Client: The target is a lipid/polyisoprenoid-binding YceI-like domain-containing protein from Betaproteobacteria.

Target sequence: MRKILLTAAAAATFAAMAPAMAATYNIDPTHTFVTFEIDHMGTSTNRGRFDNIEGSIAFDRAAKTGKADITVHINSVDTGTPGFDKHLQSDDIFKAATHPVARFVSDEFVFDGDTLQAVKGQLTMLGQTHPVTLEAQKFNCYENRMLQGRETCGGDFVATIDRSLWGVDYGMSFGVPKEVKVIVQIEAAKVD

Starting minibinder: SREAFMRFLRKLVRKMRRQGYIVDPGLLKLVTQTAARVHGENPNGEKTDEELEDEVIEFLSYA

Computed backbone of the complex, before any changes:
């Protein structure tokens, strides 16, 4: 009687280790808007809002990394004055017929511990690309009961930009400043 | 043409001064820029000089 001893070699399987992957989040257009503010004569603040914002965000909370690619439609500008909205879209200001969008593409999500501090990226507007840092004022993720429990992330962000870097200098000879405050509201839901 | 535009611009500035605008060098630069766009966007003469002047003055009121 020959007993055949089968020695089973323990194979370490690496196929069970799935890497943590960044999730894609789709912008919620009903909670995503870009507002601009510019001083008027040291007296009041002119404000307008871009109502049509789209794009995508890849975000990994555990790795503290992300990628945002955001498009702002210039023809969605709303100051509350239709004549001013028309003027803003003209070749004197945004040149919307030839440059219909502004686009922000992130370079870095900046964290201090678990707290999102800023999103650094590149803003392309009027065919010119310059760095912009969006400073986080608020950031949160929650389970969205209106979206079958899908995680929704978002916040409020601000930047101050020099509009003349993009060639927007209308009114500067008359005392309208080059400094513009940009205020971003954004919410995005995780894709299932 | 450049000559037609300069005639338009001189008439516009004269009208604005008659209406009480203080057309200093800073405002004049803005008037010239806005007038060049509005005048240039009327290639077929569909609008009168008076209509173009009123349109420029409207846009300047938002500055």
């Amino acid at each position: 009687m020959r007993k055949i001893l089968l020695t089973a070699a323990a194979a370490a399987t690496f196929a069970a280790m799935a890497p943590a992957m960044a999730a894609t989040y789709n912008i919620d257009p009903t909670h995503t808007f870009v507002t601009f503010e510019i001083d008027h004569m040291g007296t009041s603040t002119n404000r307008g809002r871009f109502d049509n914002i789209e794009g995508s965000i890849a975000f990994d909370r555990a790795a503290k990394t992300g990628k945002a690619d955001i498009t702002v439609h210039i023809n969605s500008v709303d100051t509350g004055t239709p004549g001013f909205d028309k003027h803003l879209q003209s070749d004197d200001i945004f040149k919307a017929a030839t440059h219909p969008v502004a686009r922000f593409v992130s370079d870095e999500f900046v964290f201090d511990g678990d707290t999102l501090q800023a999103v650094k990226g590149q803003l392309t507007m009027l065919g010119q690309t310059h760095p912009v840092t969006l400073e986080a004022q608020k950031f949160n993720c929650y389970e969205n009961r209106m979206l079958q429990g899908r995680e929704t992330c978002g916040g409020d962000f601000v930047a101050t930009i020099d509009r003349s870097l993009w060639g927007v200098d209308y009114g500067m000879s008359f005392g309208v400043p080059k400094e513009v405050k940009v205020i971003v509201q954004i919410e995005a839901a995780k894709v299932d | 043409s450049r000559e037609a535009f300069m005639r338009f611009l001189r008439k516009l500035v004269r009208k604005m001064r008659r209406q009480g605008y203080i057309v200093d060098p800073g405002l004049l630069k803005l008037v010239t820029q806005t007038a060049a766009r509005v005048h240039g966007e009327n290639p077929n003469g569909e609008k009168t000089d008076e209509e173009l002047e009123d349109e420029v003055i409207e846009f300047l009121s938002y500055a």

Consultant: All structures and binding outcomes here are computed predictions, not assay results.

Client: The first variant makes Q33→L, F59→S and L60→S in the binder. Q33 rests against target Y170, which L60 only grazes, and F59 lies against target K86 and H87. Are these edits harmful or helpful to the complex?

Consultant: Very harmful, by prediction. No reliable binding arrangement emerges. Shrinking two hydrophobic side chains may undermine helix 3, but the blame cannot be assigned.

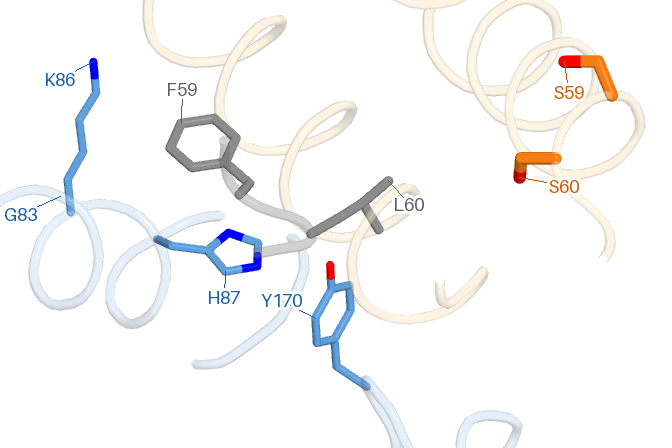
F59→S and L60→S overlaid on the earlier pose near target K86, H87 and Y170, with old side chains gray, new ones orange and target residues blue. Only one of the repeated predictions is pictured each time, with dashes for its possible hydrogen bonds; some don't hold up in repeat predictions, and the text doesn't count them.

Client: Does F59→D alone, replacing that ring against target K86 and H87, strengthen binding?

Consultant: Yes, predicted binding strengthens, and this becomes the incumbent. The contacts don't explain why. D59 still touches target H87 but sits near the like-charged target D92. Binder R37 also loses its hydrogen bonds to target H87 and S90, and binder E55 its salt bridge to target K86.

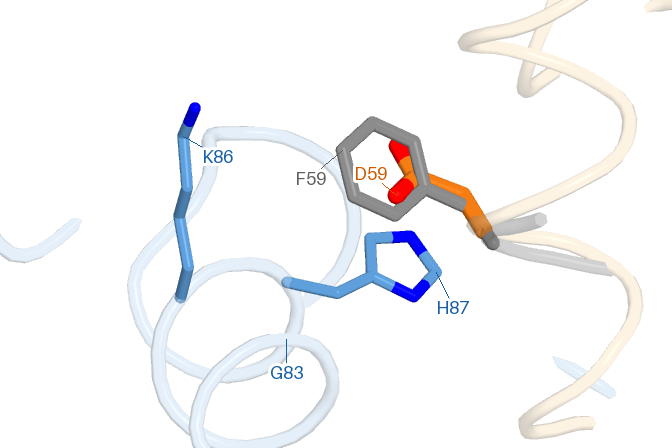
F59→D beside target G83, K86 and H87.

Client: Next come K29→T, D59→L and A63→I. K29 touches target S173, D59 touches target H87, and A63 meets target F174 while its backbone hydrogen-bonds to target H40. Is binding up, down or flat?

Consultant: Flat in the prediction, so the incumbent stays. T29 and L59 keep those partners, while I63 holds the backbone bond and trades target F174 for F84 and Y170. Gains and losses may cancel.

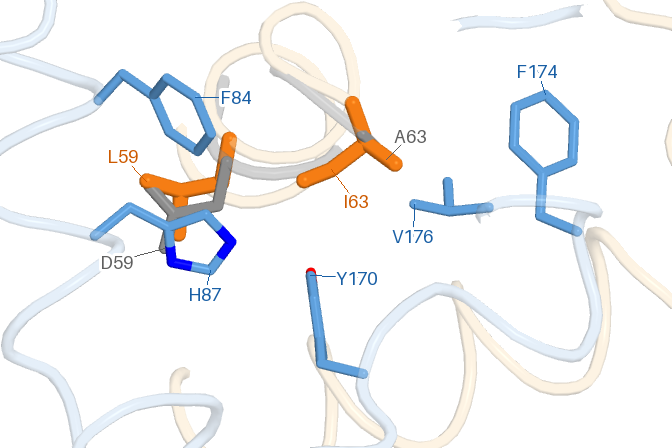
A63→I and D59→L among target F84, H87, Y170 and F174.

Client: Take G26→S, E58→R and D59→N. G26's backbone hydrogen-bonds to target S173, E58 brushes target G83, and D59 leans on target H87. Harmful or helpful?

Consultant: Predicted to be harmful. S26 and N59 preserve those contacts, and R58 finds no lasting partner. Removing the like charge near target D92 is not enough to help this combination.

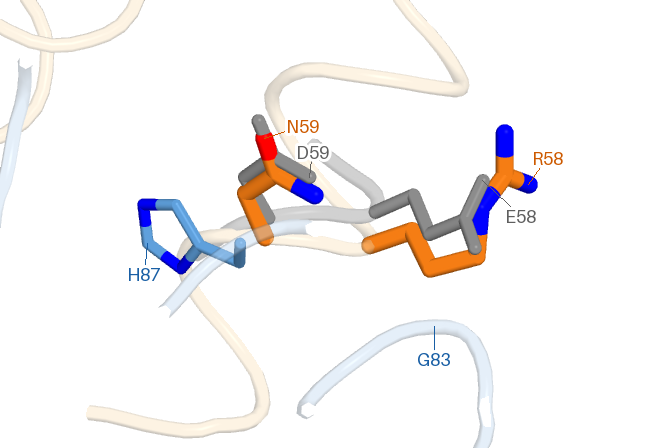
D59→N and E58→R near target G83 and H87.

Client: L30, on helix 2, nestles against target Y170, G171 and F174. Does L30→Y strengthen binding?

Consultant: No, predicted binding gets far weaker, with no dependable placement on the target. Tyrosine is probably too bulky or too polar for the spot leucine fills.

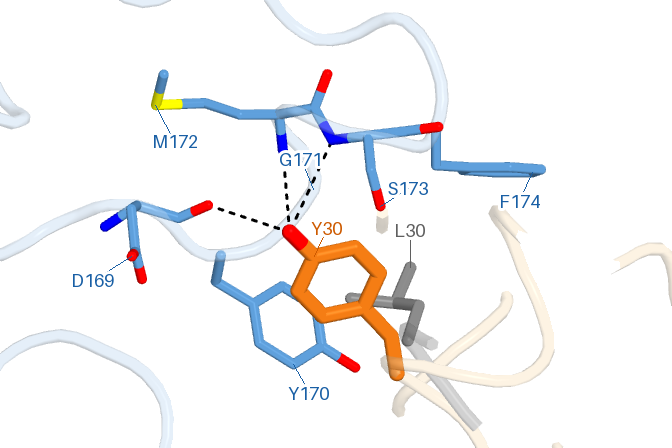
L30→Y beside target Y170, G171 and F174.

Client: And L30→R, at that same patch of target Y170, G171 and F174: up, down or flat?

Consultant: Sharply down in the model, again without a trustworthy complex. Burying a long, charged side chain there is likely costly. Both edits suggest a need for something compact and nonpolar.

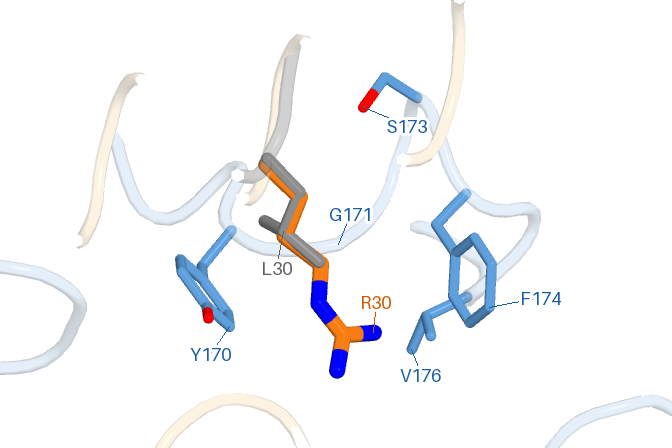
L30→R beside target Y170, G171 and F174.

Client: What about D24→G, K29→E and Q33→R? D24 is in a loop with no regular target contact, K29 touches target S173, and Q33 touches target Y170. Harmful or helpful?

Consultant: Helpful, as computed, making this the incumbent. E29 adds a hydrogen bond to target S173. R33 stays against target Y170 and forms a salt bridge with target D169, while G24 remains out of contact. The new polar pairings plausibly help, though no edit is isolated.

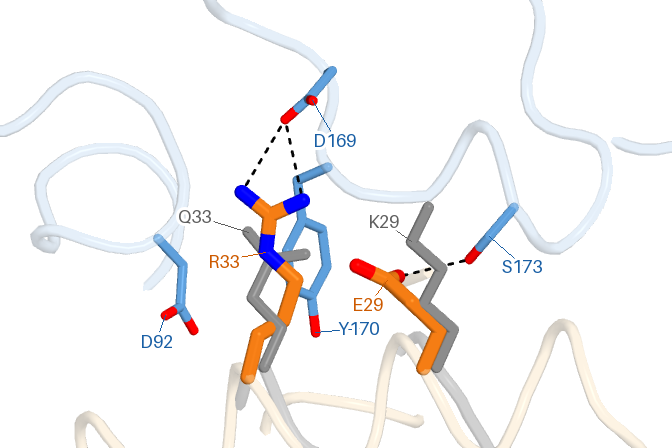
Q33→R and K29→E near target D169, Y170 and S173.

Client: Now G26→N, R37→Q and L60→Y. G26 bonds through its backbone to target S173, and L60 skims target Y170. R37 lies along target S90, D91 and D92, forming a salt bridge with the last. Do they strengthen binding?

Consultant: No, binding is expected to be much weaker, and no convincing pose appears. Glutamine cannot form that salt bridge, though the two enlarged side chains could also be responsible.

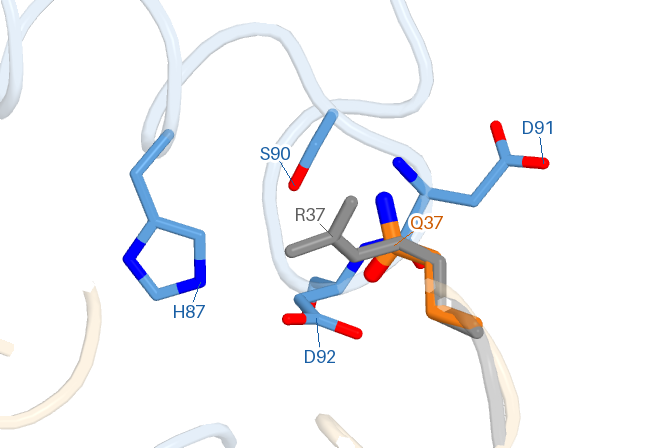
R37→Q overlaid on the earlier pose near target S90, D91 and D92.

Client: I22 is a loop residue with no stable target contact. Up, down or flat after I22→E?

Consultant: Predicted flat, so it is not kept. E22 also stays clear of the target, which probably explains why the charge is tolerated.

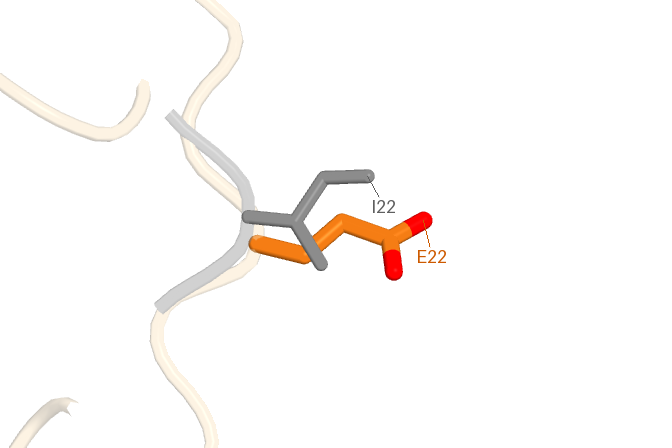
I22→E, with no target residue close enough to draw.

Client: T48, in another loop, also lacks a consistent target partner. Is T48→S harmful or helpful?

Consultant: Neither; the prediction is roughly neutral and the incumbent stands. Serine makes no lasting contact either, so the missing methyl group seems unimportant.

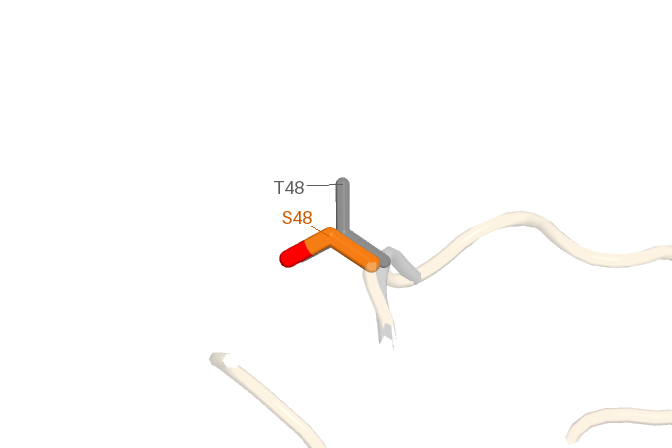
T48→S, with no target residue within drawing range.

Client: In the incumbent, D59 rests on target H87, with a backbone hydrogen bond to it, and sits near target D92. Does D59→E strengthen binding?

Consultant: No, modelled binding gets far weaker. E59 still touches and hydrogen-bonds to target H87, near the same like charge, so the contacts hardly account for the drop. An acid one carbon longer may simply fit badly.

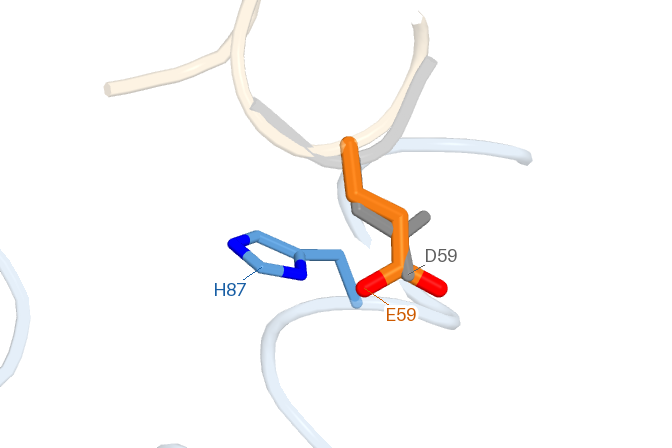
D59→E beside target H87.

Client: E29 touches and hydrogen-bonds to target S173. Up, down or flat after E29→Q?

Consultant: Computed binding is flat, and E29 stays. Q29 keeps the contact without the hydrogen bond, while binder R33 gains one to the backbone of target D92. Neither the charge nor the bond at 29 looks essential.

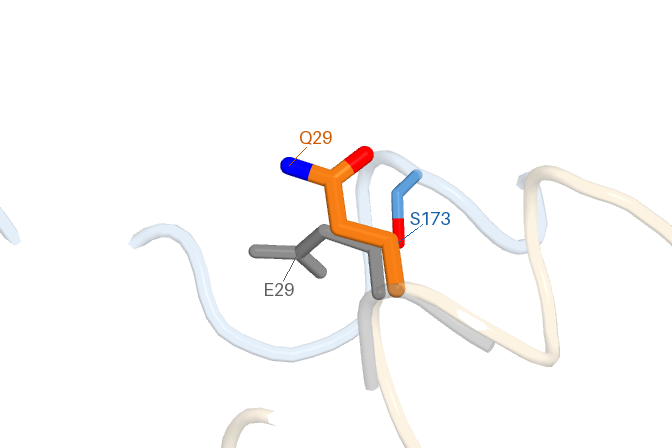
E29→Q beside target S173.

Client: T34 hydrogen-bonds to target Y170. Is T34→S harmful or helpful?

Consultant: Harmful, the model says. S34 bonds to target D92 instead. Threonine's methyl group may help hold the hydroxyl toward the tyrosine.

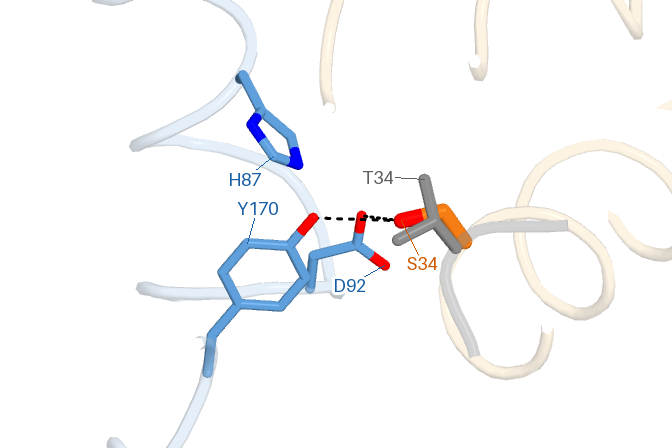
T34→S near target H87, D92 and Y170.

Client: Consider G26→A, L30→E and R37→K. G26 bonds to target S173, L30 sits against target Y170, G171 and F174, and R37 pairs with target D92. Do they strengthen binding?

Consultant: No, predicted binding falls steeply, leaving no credible docking position. A charge on the aromatic patch is a likely culprit, given the other edits at 30, though all three could contribute.

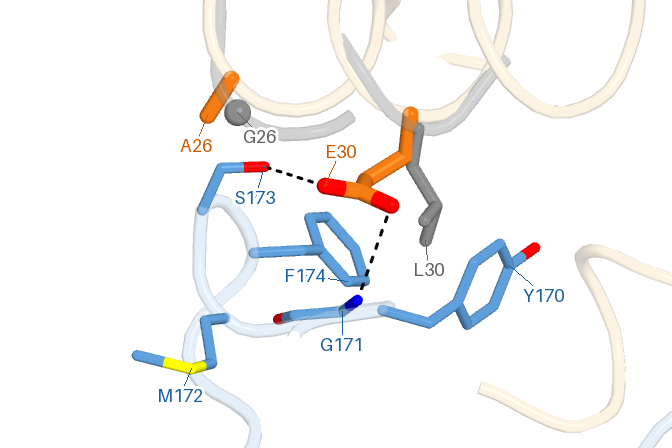
L30→E and G26→A near target Y170, G171, S173 and F174.

Client: Y62, on helix 3, covers target T81, G83 and F84. Up, down or flat after Y62→M?

Consultant: Far down, by prediction. M62 reaches target G83 and F84 but misses T81. A broad, rigid ring probably covers this surface better than a flexible chain.

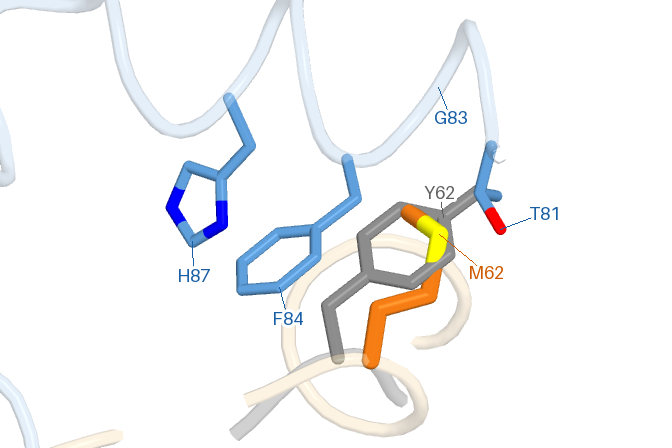
Y62→M against target T81, G83 and F84.

Client: R37 spans target S90, D91 and its salt-bridge partner D92. Is R37→K alone harmful or helpful?

Consultant: It is predicted to be harmful. K37 keeps the salt bridge and hydrogen-bonds to target S90, but loses target D91. Charge alone seems insufficient, and arginine's wide, flat tip may suit this loop better.

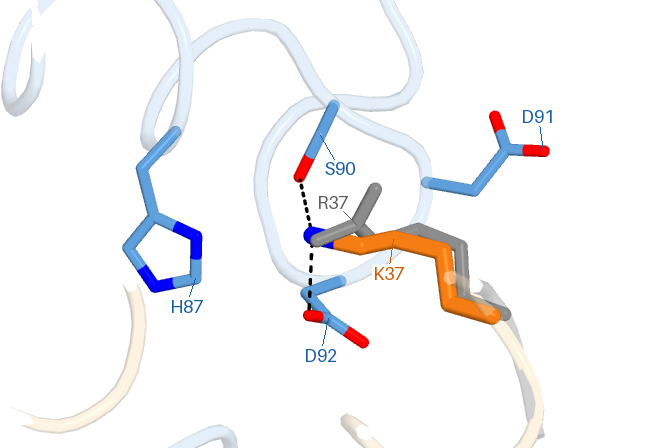
R37→K near target S90, D91 and D92.

Client: Then A35→G, E53→M and A63→L. A35 and E53, both in helices, make no sustained target contact, and A63 now has just its backbone bond to target H40. Do they strengthen binding?

Consultant: Yes, predicted binding strengthens, giving a new incumbent. L63 keeps that bond and reaches target F174, which binder L30 lets go. Binder T34 adds a hydrogen bond to target D92. Leucine against the aromatic ring may help, but G35 and M53, still out of contact, could act through the fold.

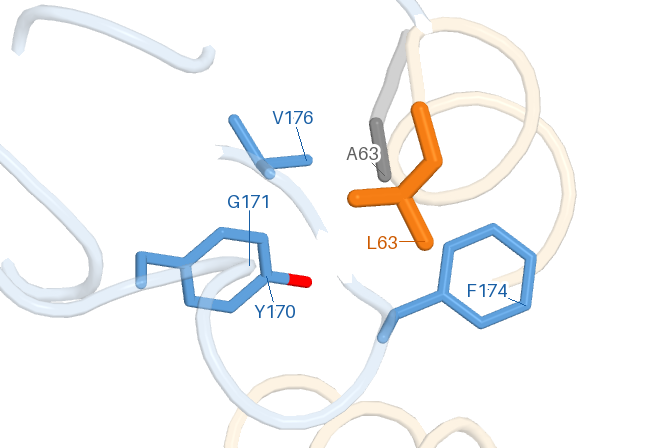
A63→L near target Y170, G171, F174 and V176.

Client: Which design is best overall?

Consultant: That last one, carrying D24→G, K29→E, Q33→R, A35→G, E53→M, F59→D and A63→L. It is predicted to bind far better than the start, with a confidently modelled interface.

Final sequence: SREAFMRFLRKLVRKMRRQGYIVGPGLLELVTRTGARVHGENPNGEKTDEELMDEVIEDLSYL

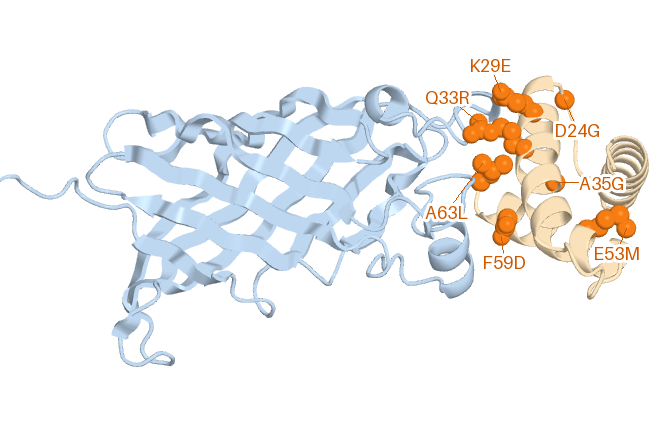
The final complex, with the target pale blue, the binder pale orange and side chains that differ from the start as orange spheres.

Client: So what does this target want from a binder?

Consultant: The predictions favor nonpolar cover for its aromatic residues: binder L30 on target Y170 and G171, binder L27 and L63 on target F174, and the ring of binder Y62 across target T81, G83 and F84.

Around these, they favor arginine at binder 37 for target D92, threonine at 34 for target Y170, and probably arginine at 33 for target D169. Beside target H87, aspartate at binder 59 does better than phenylalanine or glutamate, for unclear reasons. Backbone bonds from binder 26 and 63 reach target S173 and H40. Glycine is the cautious choice at 26, although it is only ever replaced alongside other edits.

Binder positions 22, 29 and 48 look tolerant. The predictions argue against charge or a large ring at 30, and against assuming that similar residues are interchangeable: serine at 34, lysine at 37 and glutamate at 59 each weaken modelled binding.